User: What surface does this 81-residue minibinder cover on its target, a DUF4406 domain-containing protein from the Terrabacteria group?

Target: MSRLYVSGPVTGRDNRNLDAFQSAQRALVDAGHTAIIPHQIVPLSATHEKAMRACINDLTWWMGGFAYDGVALLEGWEASDGACLERAVAVACGIPCKTVGEWLEEVRDDRGDGAVAPQLLPS

Starting binder: MSEKEEMIDGFIKKAVRFLIYPKLQKSDSEEAMKEFFEEIYRKVDEEFGLEKFSEKEREKVRKLIKKNLKEAREIVRELRQ

Expert: It covers a patch of loops, strands and helices where aromatic and aliphatic side chains lie beside charged and polar ones. Binder helix 1 crosses target I36, D58, W61, F66 and Y68, helix 2 meets target M63, and helix 3 reaches target L18, H39, Q40 and L44. Every structure and binding effect described here is computed, not measured.

User: In helix 1, binder M7 touches target M63, A15 touches F66, and K14 forms a salt bridge with D58. In helix 3, L79 rests on target L18 and H39. What does M7F/K14N/A15S/L79Y do?

Expert: Predicted affinity decreases sharply, and no reliable bound pose emerges. Losing the lysine may matter, since it also hydrogen-bonds to the backbone of target D58 and F66, but the four mutations cannot be separated. The start remains the working design.

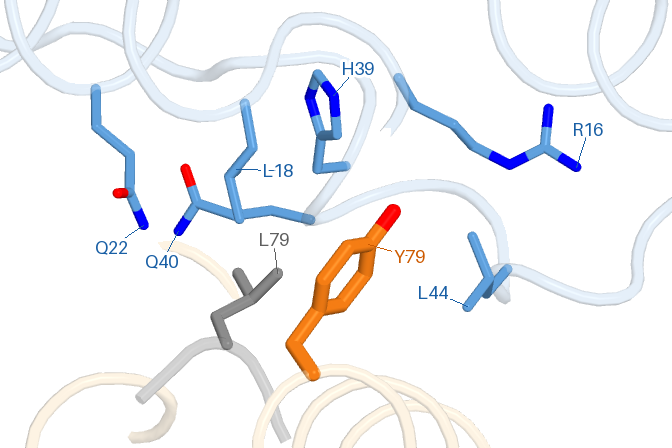
L79Y near target L18, H39 and Q40, with the old side chain gray, the new one orange and target residues blue. Here and below, any dashes link polar atoms that lie close in one sampled model; the text goes by what most predictions agree on, which may be fewer bonds.

User: Binder G10, in helix 1, only grazes target W61, while L79 lies against L18 and H39. How does G10R/L79E fare?

Expert: Computed binding goes down steeply. The binder's placement is too uncertain to assign contacts, though a charged glutamate would plausibly be a poor neighbor for the hydrophobic target L18.

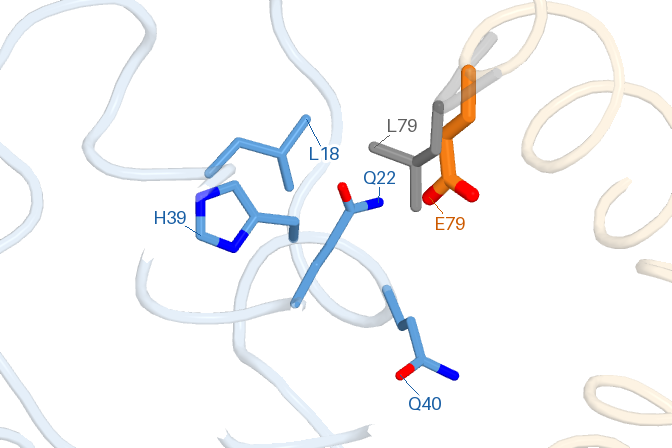
L79E, laid onto the earlier design's pose, near target L18, Q22 and H39.

User: Binder K14 pairs with target D58, and L19, further along helix 1, leans on F66. What about K14E/L19Y?

Expert: This variant is computed to be unfavorable. E14 finds a salt bridge with target R3 but puts negative charge beside D58, probably replacing attraction with repulsion. Y19 still touches target F66, while binder F11 and F48 lose contact with target M63.

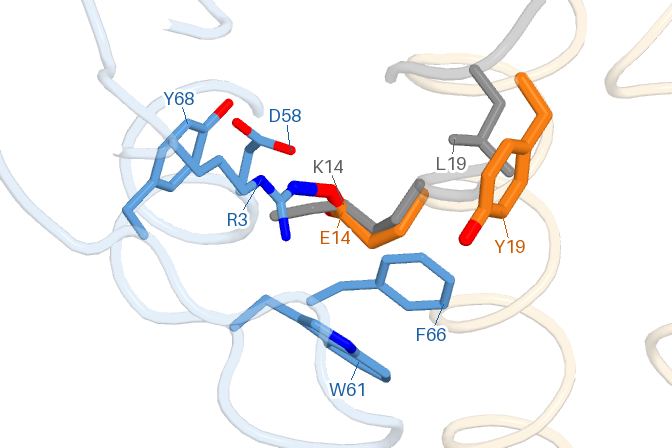
K14E/L19Y with target R3, D58, W61 and F66.

User: Binder L19 touches target F66, and I75 in helix 3 sits against Q40. What happens with L19D/I75N?

Expert: Predicted affinity increases, and this becomes the working design. D19 still contacts target F66, and N75 hydrogen-bonds to the backbone of target H39. An amide may suit that accessible backbone better than isoleucine, whose side chain cannot hydrogen-bond, although the gain belongs to the pair.

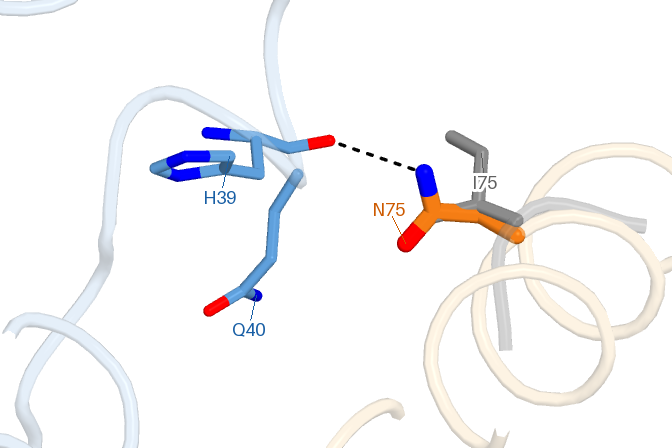
I75N beside target H39 and Q40.

User: In helix 1, binder K13 has no lasting target contact, while R17 lies on I36 and I41 and forms a salt bridge with D58. In helix 2, M33 has no stable contact either, and E47 skims target M63 and G64. What does K13F/R17E/M33L/E47Y do?

Expert: Computed binding goes up, so all four mutations join the working design. F13 settles on target I41, Y47 covers M63 and G64, and L33 remains unengaged. E17 keeps contact with target I36 and hydrogen-bonds to Y68, but sits near the like-charged D58. The aromatic packing and new hydrogen bond may together outweigh the lost salt bridge.

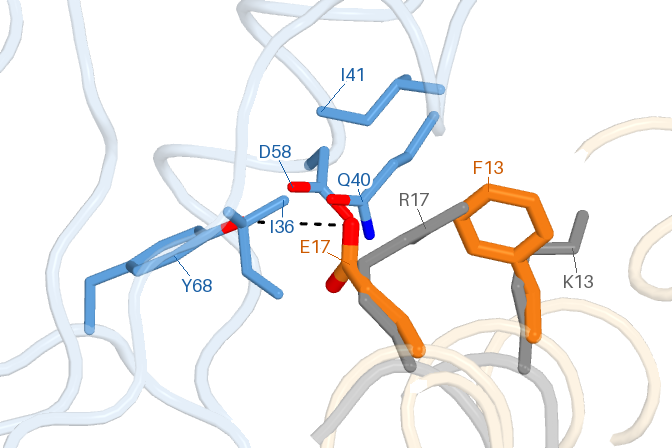
R17E/K13F with target I36, I41, D58 and Y68.

User: Binder G10 brushes target W61, F13 meets I41, Y21 in helix 1 rests on Q40, and Y47 covers M63 and G64. How does G10Y/F13V/Y21A/Y47Q compare?

Expert: It is computed to be strongly unfavorable. Y10 gains packing against target N57, D58 and W61 and hydrogen-bonds to D58. However, V13, A21 and Q47 retain little or no contact, and binder K14 stops packing against D58. The added tyrosine apparently cannot make up for three lost aromatic rings, and may itself disturb K14.

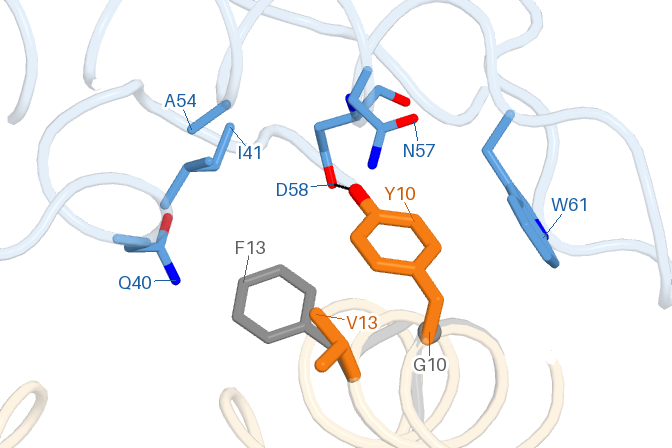
G10Y/F13V with target I41, N57, D58 and W61.

User: Binder E17 hydrogen-bonds to target Y68, and its neighbor F18 nestles among R3, I36, F66, A67 and Y68. What about E17Q/F18H?

Expert: Predicted affinity decreases greatly. Q17 hydrogen-bonds to target Q40 instead of Y68, while H18 hydrogen-bonds to R3 and loses A67. The smaller, more polar ring probably fills this largely hydrophobic site less well, though the change at 17 may contribute.

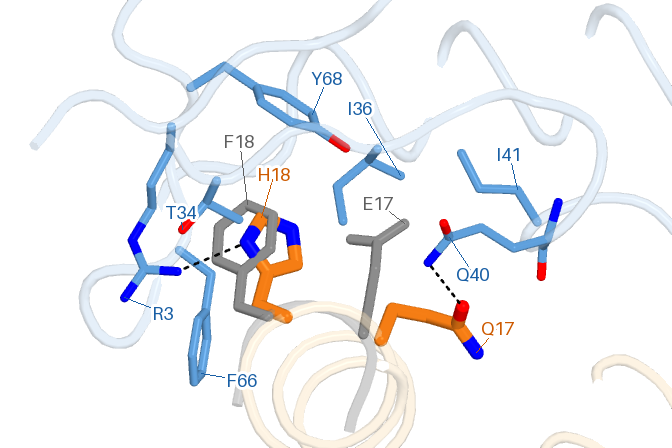
F18H/E17Q among target R3, I36, Q40, F66 and Y68.

User: Binder M7 contacts target M63, A15 contacts F66, N75 bonds to the H39 backbone, and L79 touches L18 and H39. What comes of M7I/A15K/N75H/L79V?

Expert: Computed binding goes far down, with no dependable model of the complex. A long, charged lysine might crowd target F66 where alanine fits, but there are no contacts to confirm that or single out a mutation.

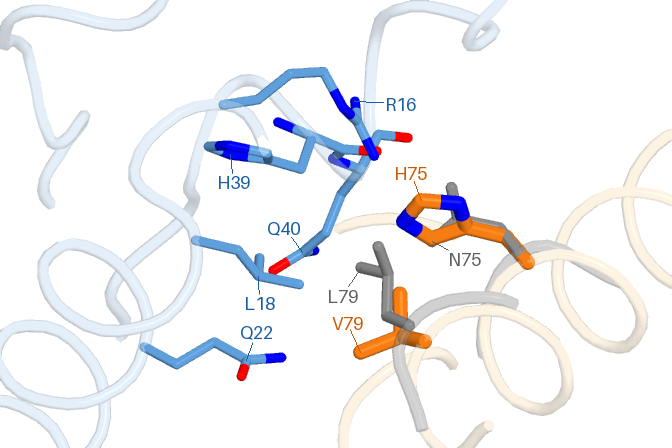
L79V/N75H, laid onto the earlier design's pose, near target L18, H39 and Q40.

User: Binder E17 engages target I36 and Y68, and L79 engages L18 and H39. How does E17F/L79P do?

Expert: The pair is computed to be highly unfavorable, and its pose is uncertain. Phenylalanine cannot keep the side-chain hydrogen bond to target Y68, and proline may fray the end of helix 3, so either could be responsible.

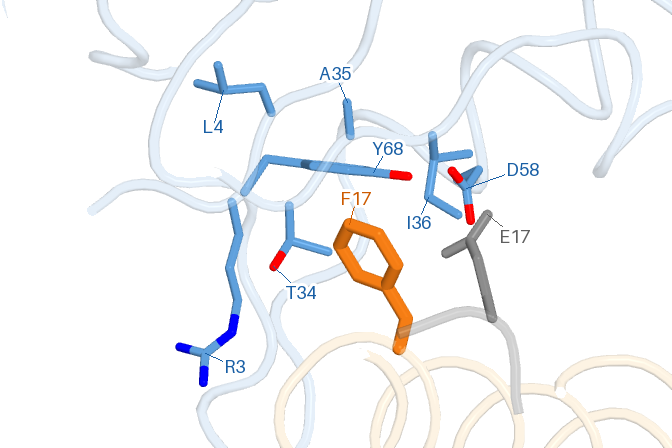
E17F near target I36, D58 and Y68.

User: Binder G10 grazes target W61, K14 pairs with D58, F18 sits against F66 and its neighbors, and Y21 meets Q40. What does G10S/K14Q/F18H/Y21E give?

Expert: There is a large decrease in predicted affinity, and the binder cannot be placed with confidence. Removing the lysine's charge while making two aromatic positions more polar probably strips helix 1 of several supports at once.

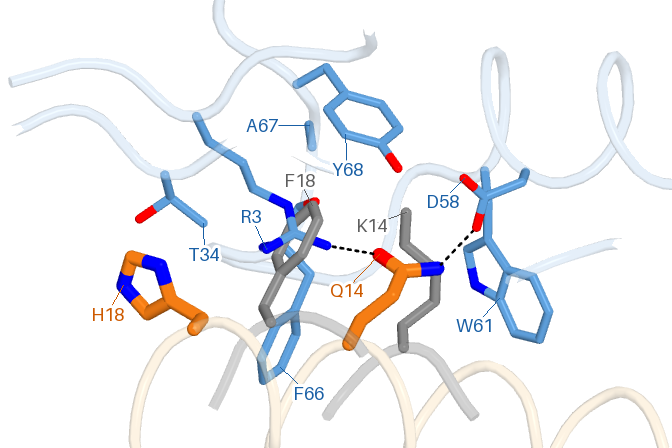
F18H/K14Q with target R3, D58, W61 and F66.

User: Binder F11, in helix 1, lies on target G64 and F66, F13 on I41, E17 on I36, and Y47 on M63 and G64. What about F11N/F13I/E17Q/Y47Q?

Expert: Computed binding goes down markedly. N11 and Q47 hydrogen-bond to the backbone of target G64, and Q17 to D58. Yet I13 no longer holds target I41, and binder K14 and F18 lose their packing against D58 and A67, respectively. These hydrogen bonds, which must compete with water, seem a poor exchange for broad aromatic contact.

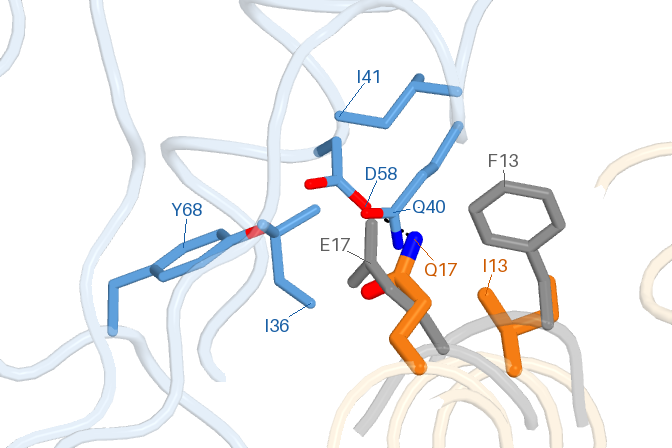
E17Q/F13I with target I36, I41, D58 and Y68.

User: With binder G10 just reaching target W61, and L79 against L18 and H39, what is the effect of G10D/L79F?

Expert: Predicted affinity decreases by a wide margin. D10 contacts target W61, and F79 trades L18 for I37 and Q40 while keeping H39. Binder N75 loses its backbone hydrogen bond, and K14 its packing against target D58. The bulkier ring may shift helix 3, and an extra acid near D58 could add to the cost.

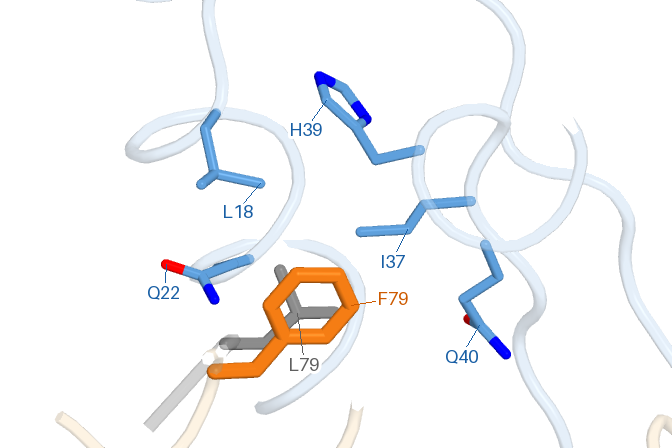
L79F, with the old binder laid onto the new pose, near target L18, I37, H39 and Q40.

User: Binder F18 spans target R3, I36, F66, A67 and Y68, and Y21 leans on Q40. How does F18I/Y21G fare?

Expert: This variant is computed to be very unfavorable. I18 reaches neither A67 nor Y68 of the target, G21 makes no lasting contact, and binder E17 loses its bond to Y68. The smaller residues likely leave surface uncovered, and glycine may also loosen the helix.

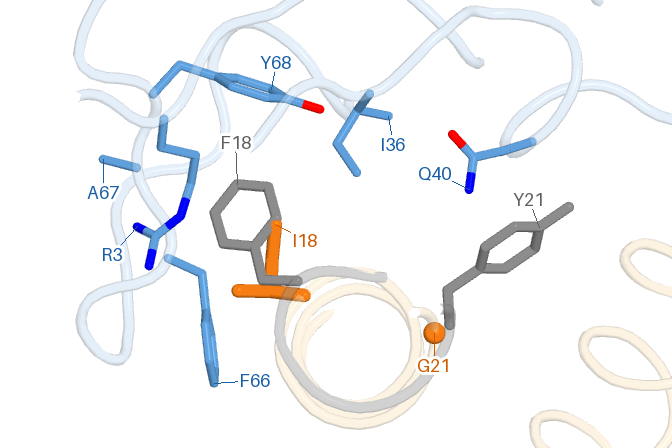
F18I/Y21G with target Q40, F66, A67 and Y68.

User: Binder E17 bonds to target Y68, which F18 also touches along with R3, I36, F66 and A67. What happens with E17I/F18L?

Expert: Computed binding goes down sharply. I17 lies against target I36 and Q40, L18 keeps only I36 and F66, and binder K14 loses its packing against D58. Hydrophobicity alone seems insufficient to replace a flat ring and a hydrogen-bonding partner.

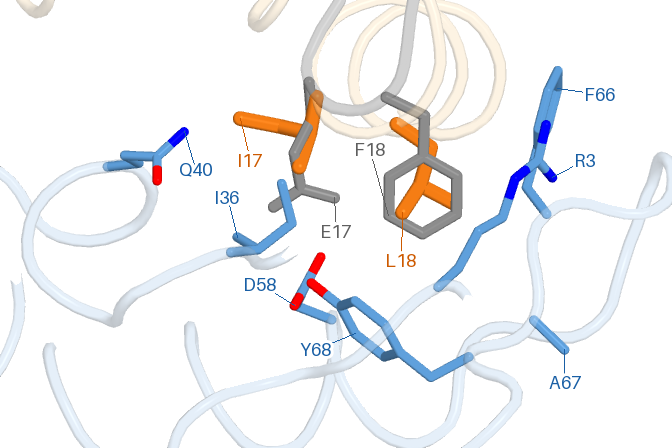
F18L/E17I among target R3, I36, Q40, F66 and Y68.

User: Binder E17 bonds to target Y68, D19 now only skims F66, Y21 meets Q40, and L79 touches L18 and H39. What about E17A/D19N/Y21F/L79F?

Expert: Predicted affinity decreases steeply, and no trustworthy pose is available to explain why. Alanine cannot keep the bond to target Y68, and L79F also appears in an earlier unfavorable variant, but neither mutation is isolated.

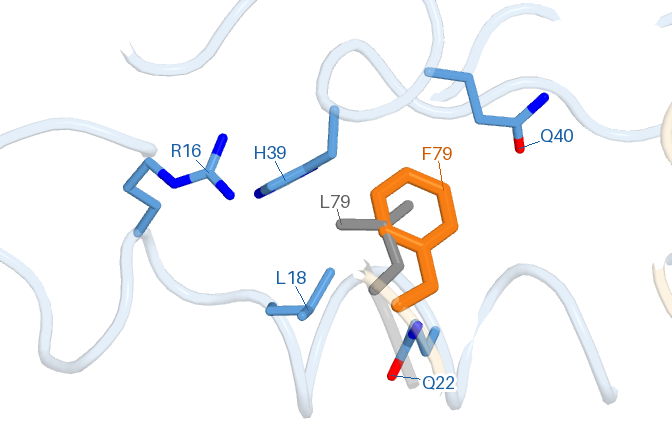
L79F, laid onto the earlier design's pose, near target L18, Q22 and H39.

User: Binder E17 hydrogen-bonds to target Y68, and N75 to the backbone of H39. What does E17I/N75I do?

Expert: It is computed to be strongly unfavorable. I17 touches target I36 and Q40, I75 returns to Q40, and binder K14 again stops packing against D58. Both positions give up hydrogen bonding, which plausibly costs more than is gained by removing the negative charge near target D58.

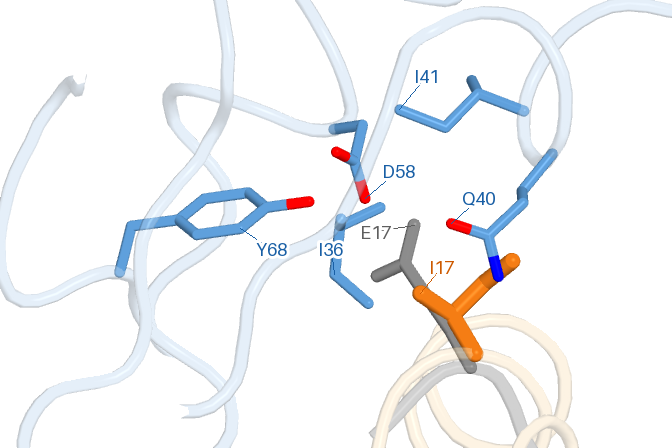
E17I with target I36, Q40, D58 and Y68.

User: Which design is best overall, and what does this target want from a binder?

Expert: The best is the working design carrying K13F/R17E/L19D/M33L/E47Y/I75N. Its predicted affinity is far above that of the start, and its interface is modelled with confidence.

Final binder: MSEKEEMIDGFIFKAVEFDIYPKLQKSDSEEALKEFFEEIYRKVDEYFGLEKFSEKEREKVRKLIKKNLKEARENVRELRQ

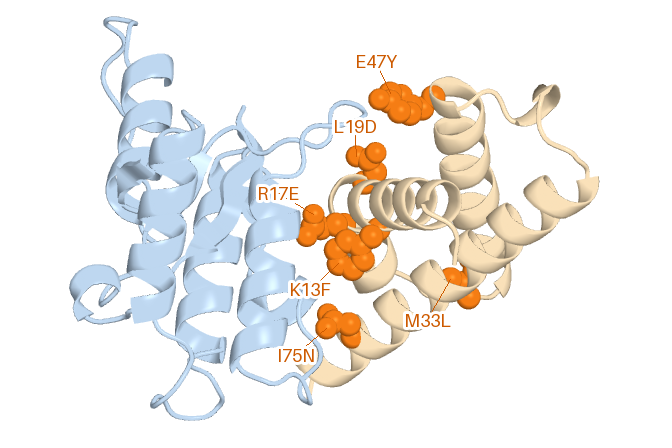
The whole final complex, with the target pale blue, the binder pale orange and side chains that differ from the start as orange spheres.

The predictions favor a lysine at binder position 14, pairing with target D58 and bonding to nearby backbone, surrounded by aromatic side chains. Binder F18 fills the site around target I36, F66 and Y68, F11 covers G64 and F66, F13 meets I41, Y21 meets Q40, and Y47 lies on M63 and G64. Binder M7 and the small A15 complete the packing against target M63 and F66.

They also favor hydrogen bonds from binder E17 to target Y68 and from N75 to the H39 backbone, with leucine at 79 against target L18 and H39.

Variants fare worse in the predictions when they remove the positive charge at 14, trade the aromatic rings for smaller or more polar groups, or replace E17, N75 or L79. Because every variant changes several residues, these preferences for individual positions remain inferences.